User: The target is an acyl carrier protein from Sandarakinorhabdus.

Target sequence: MTLIDQIRDVFLTELGIPEEEFAPTLAYGAIPEWDSASHMVIVTALEERFGIMFESDELVELSTVARIEEALKAKGVEDGGAA

Starting antibody Fv, with heavy (HC) and light (LC) chains each numbered sequentially: VH: EVQLVQSGPELKKPGASVKVSCKASGYTDTMYIMNWVRQAPGQGLEWMGWIIVFPGLPTYADDFKGRFVFSLDTSVSTAYLQISSLKAEDTAVYYCERVRGYSNWGQGTLVTVSS VL: DIQVTQSPSSLSASVGDRVTITCITSTDVRKHVNWYQQKPGKVPKLLISGASTLQPGVPSRFSGSGSGTDFTLTISSLQPEDVATYYCLQKYYLPLTFGQGTKVEIK

Computed backbone of the complex, before any changes:
């Protein structure tokens, strides 16, 4: 339902991590499942799910779940799904 | 098994700067988070912020934005905390904590700021 | 910022007593609470992650429970080596915030 819940679904699906490892503070490199290869898998999955594209210079700033949520909101993605 | 060794204690005057080092040794992964934690004398633990090793992206708690700078030299597996314009209230033990699945703490660095 | 309140601030108990320390957060942090032990003059050590996951090498007399806003660290049978200050940390939202600590002593 919320944007953070939809981001969680992407992370759980693509990384195969337990729900208890997911938080807005979850950071790139903090767990072995989120590395350079899986980062690009996550980005691609987010682009497909929300119908958006991240610019190349944005990718380095997507370092936590919270930053990803901020970036998605900045691109017009809203809580509660489709407008 | 990762060991974190911090630089030795520092005695500084107000207005000076200090740079605390935190070197990782042993078998290490190249991707992790380094937290910085402050403990003033007789006080509790206070999270200052963290730096994500790749791409070297720092985040600071509000009270530590400005005079406090986190940095990395990955070629020597070392994280740094720099404090500029030191104040007496900066007197504390400063800890580094490495997080990658598990948690390792440095031994702490006492910084004393006194006239 | 999320407020994290520990209680009690200090306690004194006998060897063998059950000790309970609580940690209350100002908002729902799911299970994202860690517990740390700091023995006098020593560096902090992670005891419990994710509210209830006991770290390797930590004695089984330590346990953690809770989710949401209410969290508990329990020492089932207090030992002399457990004299320390215990801290909880919420790690769900930035900034990460420690509780003020609970000093545990043997009477």
């Amino acid at each position: 339902m919320t944007l953070i819940d939809q981001i969680r679904d992407v992370f759980l699906t693509e990384l195969g991590i337990p729900e208890e490892e997911f938080a807005p503070t979850l950071a790139y490199g903090a767990i072995p499942e989120w590395d350079s290869a899986s980062h690009m898998v996550i980005v691609t999955a987010l682009e497909e799910r929300f119908g958006i594209m991240f610019e190349s210079d944005e990718l380095v700033e997507l370092s936590t779940v919270a930053r990803i949520e901020e970036a998605l909101k900045a691109k017009g993605v809203e809580d509660g799904g489709a407008a | 098994e990762v060991q974190l060794v911090q630089s030795g204690p520092e005695l500084k005057k107000p207005g000076a700067s200090v740079k605390v080092s935190c070197k990782a040794s042993g078998y290490t992964d190249t991707m992790y988070i380094m937290n910085w934690v402050r403990q003033a004398p007789g006080q509790g633990l206070e999270w200052m912020g963290w730096i994500i090793v790749f791409p070297g992206l720092p985040t600071y708690a509000d009270d530590f934005k400005g005079r406090f700078v986190f940095s990395l030299d990955t070629s020597v597996s070392t994280a740094y905390l720099q404090i500029s314009s030191l104040k007496a209230e900066d007197t504390a033990v400063y800890y580094c904590e490495r997080v990658r699945g598990y948690s390792n703490w440095g031994q702490g660095t006492l910084v004393t700021v006194s006239s | 910022d999320i407020q994290v309140t520990q209680s009690p601030s200090s306690l004194s108990a006998s060897v063998g007593d059950r000790v309970t320390i609580t940690c209350i957060t100002s908002t729902d942090v799911r299970k994202h609470v860690n517990w740390y032990q700091q023995k006098p003059g020593k560096v902090p050590k992670l005891l419990i992650s994710g509210a209830s996951t006991l770290q390797p090498g930590v004695p089984s007399r330590f346990s953690g429970s809770g989710s949401g806003t209410d969290f508990t660290l329990t020492i089932s049978s207090l030992q002399p080596e457990d004299v320390a200050t215990y801290y909880c940390l919420q790690k769900y939202y930035l900034p990460l915030t420690f509780g003020q600590g609970t000093k545990v002593e043997i009477k």

All structures and binding effects here are computed predictions, and none is a measurement.

HC M31 rests against target Y28. What would you expect from HC M31D?

Model: Expect much stronger binding. The aspartate stays against Y28 and adds a hydrogen bond to it, which methionine's greasy side chain does not provide. That bond probably explains the gain. This variant becomes the working design.

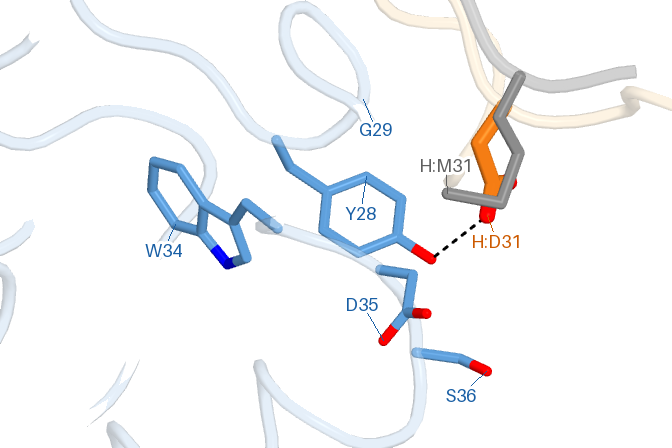
HC M31D near target Y28 and D35, with the old side chain gray, the new one orange and target residues blue. Each close-up shows one of several predicted models, with close polar atoms joined by dashes; the discussion ignores those that don't recur across predictions.

User: LC Y92 lies against target A23 and P24, and its backbone hydrogen-bonds to T25. Does LC Y92I do anything to binding?

Model: Yes, it is predicted to weaken it. Isoleucine keeps a backbone bond to T25 but loses A23 and P24, and LC H32 loses its bond to the target E20 backbone. A flat ring probably fits this loop better than a branched chain. Tyrosine stays.

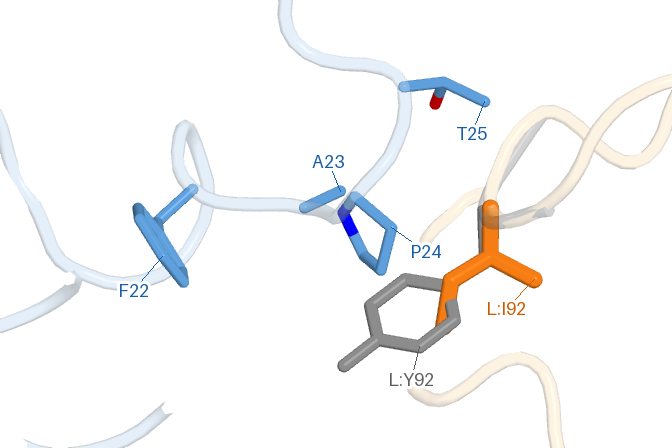
LC Y92I beside target A23, P24 and T25.

User: HC V99 only grazes target G29 and A30, while LC Y92 meets A23, P24 and T25. Could HC V99Y/LC Y92H give a tighter hold?

Model: No, the modelled hold is looser. The new tyrosine contacts A30, and histidine keeps A23 and P24 but retains only part of the backbone bonding to T25. Either mutation could be responsible, and neither is kept.

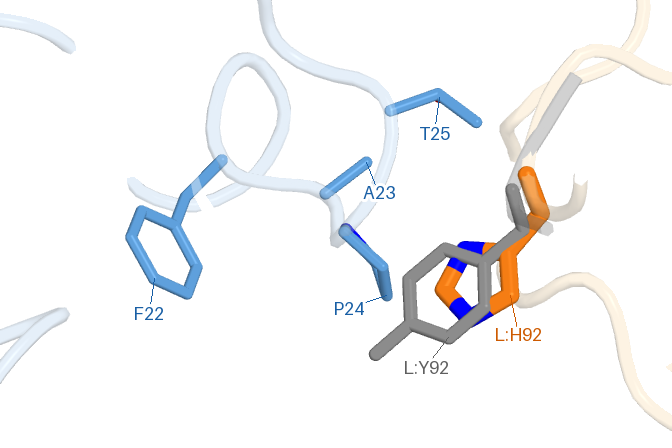
LC Y92H beside target A23, P24 and T25.

User: HC I33 touches target A27 and A30, and HC F54 leans on Y28. Identify the impact of HC I33V/F54R.

Model: Predicted binding strength increases. Valine keeps only A30, and arginine just brushes Y28, so the contacts don't explain the gain. A positive charge may suit this acidic target, but neither mutation is tested alone. Both enter the working design.

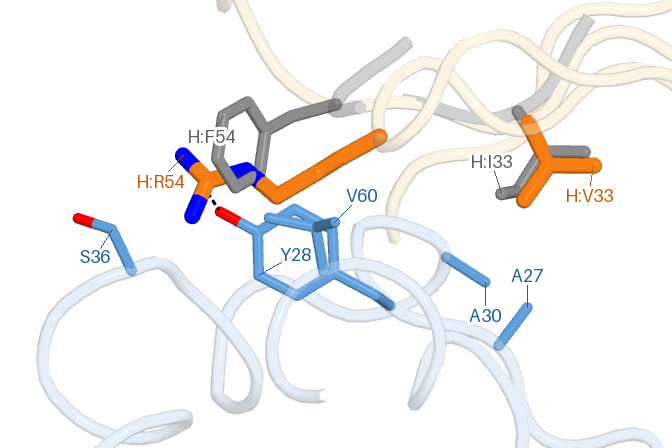
HC I33V/F54R near target A27, Y28 and A30.

User: HC D31 hydrogen-bonds to target Y28, and HC P55 now only skims V60. What would you expect from HC D31N/P55I?

Model: Expect much weaker binding. Asparagine leaves Y28, bonding instead to the target W34 backbone and touching D35, while isoleucine scarcely reaches V60 and S63. Losing the Y28 bond is a plausible cause, though the isoleucine may contribute. The pair is dropped.

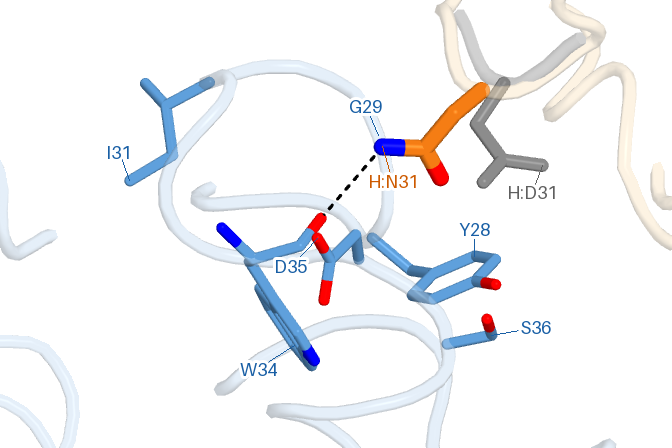
HC D31N near target Y28, W34 and D35.

User: LC R30 has no steady contact with the target. Does LC R30Y do anything?

Model: Not really, it is predicted to be neutral. Tyrosine finds no lasting contact either, so the position seems to lie outside the interface. Arginine stays.

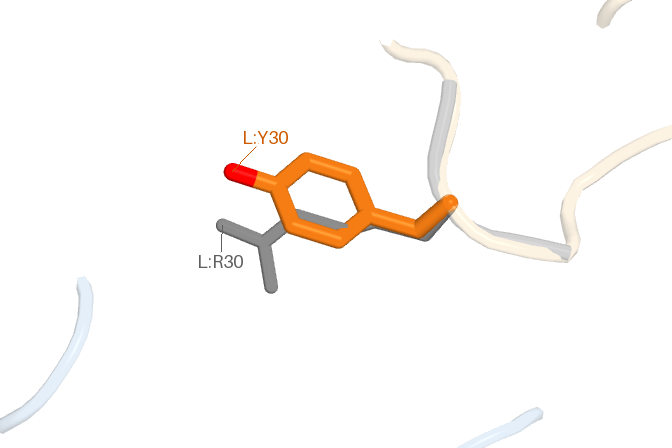
LC R30Y, with no target residue close enough to be drawn.

User: HC T30 makes no stable target contact, and HC P55 skims target V60. Could HC T30L/P55F tighten the hold?

Model: Yes, the computed hold is tighter. Leucine stays clear of the target, but phenylalanine nestles against Y28, H39, V60 and S63, and HC D31 gains contact with target D35. The large ring plausibly covers a surface that proline hardly reaches, although its effect is not isolated. Both mutations join the working design.

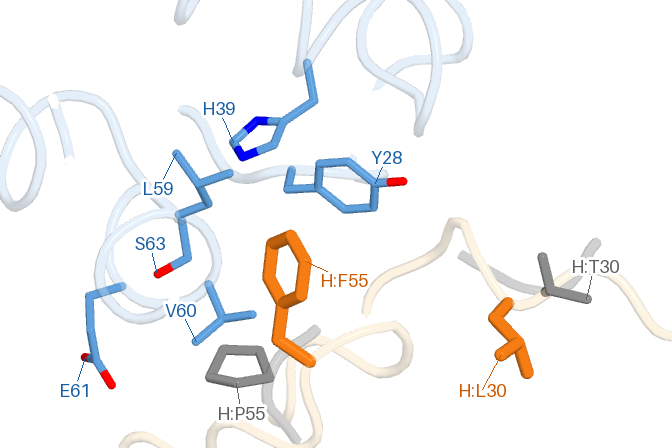
HC T30L/P55F with target Y28, H39, V60 and S63.

User: HC Y32 makes glancing contact with target G29. Identify the impact of HC Y32F.

Model: Predicted binding strength is essentially unaffected. Phenylalanine grazes G29 in the same way, suggesting that the hydroxyl contributes little. The working design keeps tyrosine.

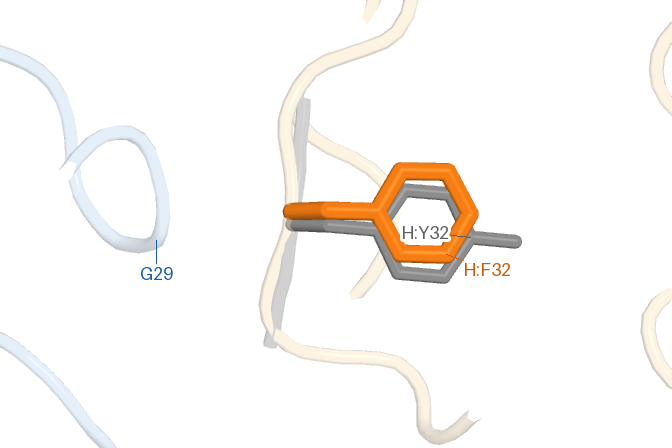
HC Y32F beside target G29.

User: HC R100 lies against target P32, and HC G101 makes a backbone-to-backbone hydrogen bond with A30. What would you expect from HC R100S/G101Y?

Model: Expect far weaker binding. Serine only brushes target G29 through P32. Tyrosine takes over the P32 contact, but the A30 bond disappears. LC Y93 gains target P24, while HC I52 loses A27. Glycine may permit a close backbone approach that tyrosine prevents, though losing arginine could also matter. Neither mutation is kept.

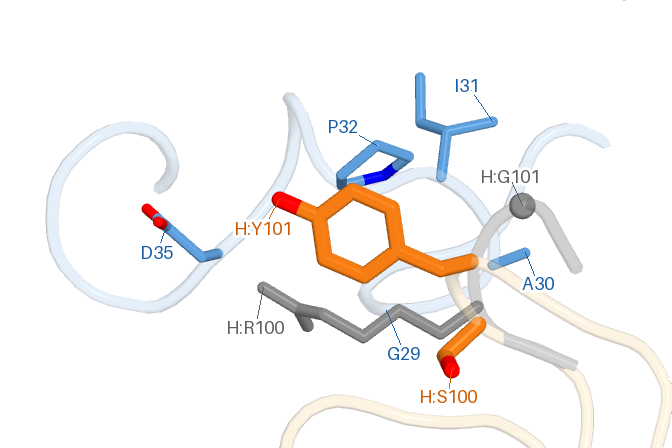
HC R100S/G101Y along target G29, A30, I31 and P32.

User: HC I52 contacts target A27, Y28 and S63. Does HC I52V do anything to binding?

Model: Not really, the prediction is about the same. Valine keeps Y28 and S63 but loses A27, and HC R100 loses target P32. Meanwhile HC F55 gains target L62, and HC L57 gains E61 and R67. These changes may cancel out. Isoleucine stays.

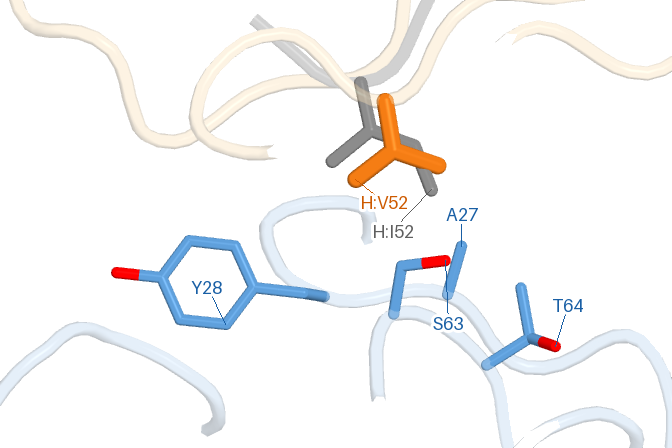
HC I52V near target A27, Y28 and S63.

User: HC V33 sits against target A30. Could HC V33A give a tighter hold?

Model: No, the predicted hold is much looser. Alanine scarcely reaches G29 and A30. HC I52 loses target A27 and HC R100 loses P32, although HC L57 gains E61. Similar shifts accompany the neutral HC I52V, so the likelier cause is too little hydrophobic bulk against A30. Valine stays.

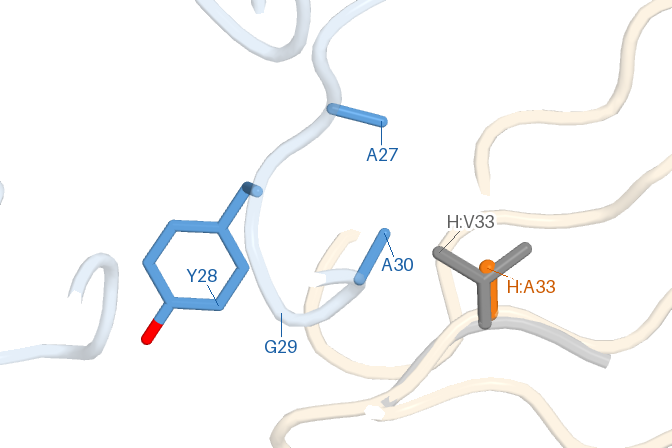
HC V33A near target G29 and A30.

User: HC D31 hydrogen-bonds to target Y28 and touches both Y28 and D35. Identify the impact of HC D31G.

Model: Predicted binding strength decreases sharply. The variant has no reliably modelled binding arrangement, so its contacts are unknown. Glycine removes the side chain and loosens the backbone, and the result fits the idea that aspartate anchors the loop to Y28. Aspartate stays.

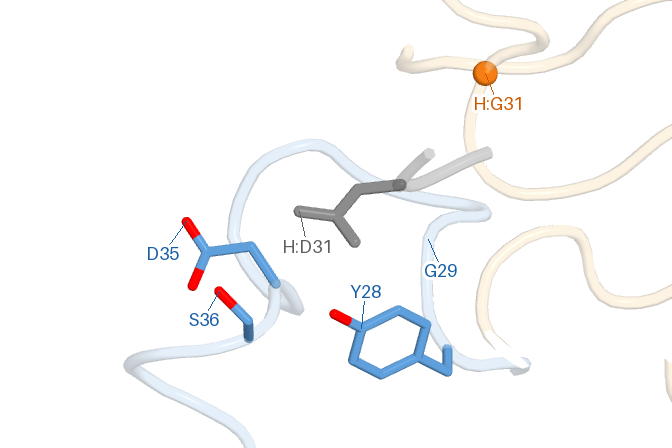
HC D31G, laid onto the earlier design's pose, near target Y28 and D35.

User: LC K31 grazes target E20, and LC L96 grazes T25. What would you expect from LC K31L/L96P?

Model: Expect weaker binding. The new leucine and LC H32 both settle against E20, but proline has no steady contact and HC F55 loses target H39. Removing a positive charge near a glutamate could cost something, as could constraining the loop with proline. Both mutations are dropped.

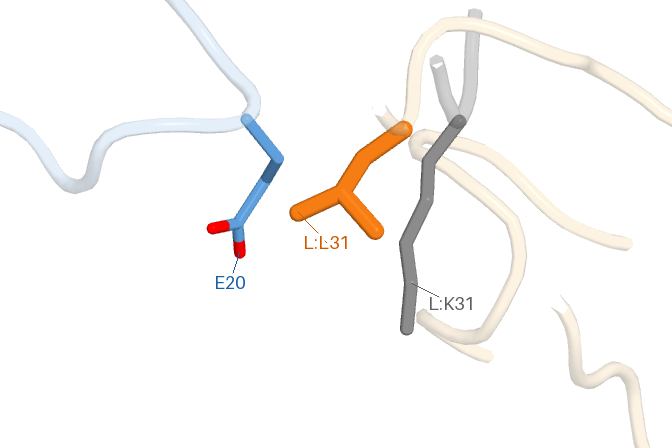
LC K31L beside target E20.

User: HC F55 contacts target Y28, H39, V60 and S63, and LC L94 rests on T25. Does HC F55I/LC L94F do anything to binding?

Model: Yes, it is predicted to weaken it. Isoleucine only skims V60 and S63, and HC D31 loses target D35. The new LC phenylalanine keeps T25 and adds T64 and A66, while HC L57 gains target R67 and LC Y93 gains P24. Losing the ring at HC 55 may outweigh those additions, though the mutations are not separated. Neither is kept.

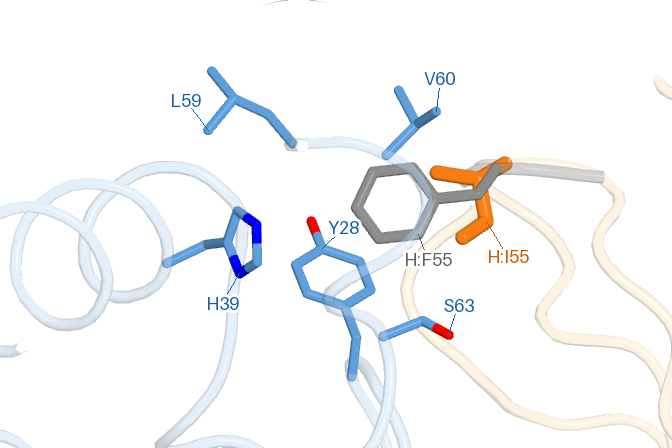
HC F55I near target Y28, H39, V60 and S63.

User: LC Y92 lies against target A23 and P24 with a backbone bond to T25, and LC L96 grazes T25. Could LC Y92Q/L96Y tighten the hold?

Model: No, the modelled hold is far looser. The binder shifts on the target, and neither new residue makes a steady contact. HC W50 loses target T25, and LC H32 loses its bond to the E20 backbone. Losing the ring at LC 92 or adding bulk at LC 96 could unseat this side of the interface. The working design is unchanged.

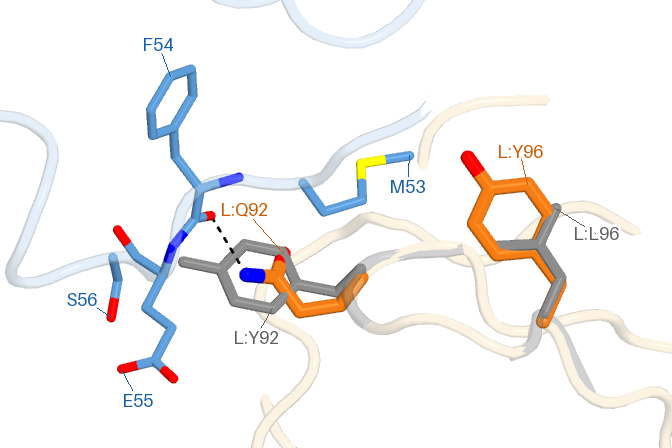
LC Y92Q/L96Y, with the old binder laid onto the new pose, and target M53, F54, E55 and S56.

User: Which design comes out best, and what does this target want from a binder?

Model: The best carries HC T30L/M31D/I33V/F54R/P55F with the original LC. It is predicted to bind far more strongly than the start, with a confidently modelled interface.

Final sequence: VH: EVQLVQSGPELKKPGASVKVSCKASGYTDLDYVMNWVRQAPGQGLEWMGWIIVRFGLPTYADDFKGRFVFSLDTSVSTAYLQISSLKAEDTAVYYCERVRGYSNWGQGTLVTVSS VL: DIQVTQSPSSLSASVGDRVTITCITSTDVRKHVNWYQQKPGKVPKLLISGASTLQPGVPSRFSGSGSGTDFTLTISSLQPEDVATYYCLQKYYLPLTFGQGTKVEIK

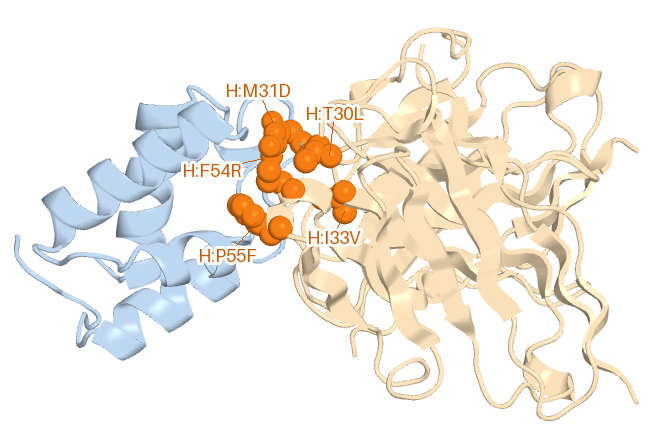
The final complex, with the target pale blue, the binder pale orange and side chains that differ from the start as orange spheres.

The predictions favor a binder that follows the target from E20 to P32 and surrounds Y28. The clearest preference is aspartate at HC 31, hydrogen-bonded to Y28. HC I52, R54 and F55 also meet Y28, and an aromatic ring at HC 55 appears useful for reaching H39, V60 and S63. Against target A30, a branched hydrophobic residue at HC 33 is favored, and HC G101 supplies a backbone bond beside HC R100, which meets P32.

Earlier in that stretch, LC H32 bonds to the target backbone at E20 and F22, and the tyrosine ring at LC 92 covers A23 and P24. Target T25 is held by the backbones of LC K91 and Y92 and the hydrophobic side chains of LC L94 and HC W50.

The predictions argue against glycine or methionine at HC 31, alanine at HC 33 and isoleucine at LC 92. Replacing HC R100 and G101 together, changing LC L96, or using asparagine at HC 31 or isoleucine at HC 55 also looks unfavorable, though that evidence comes only from paired mutations.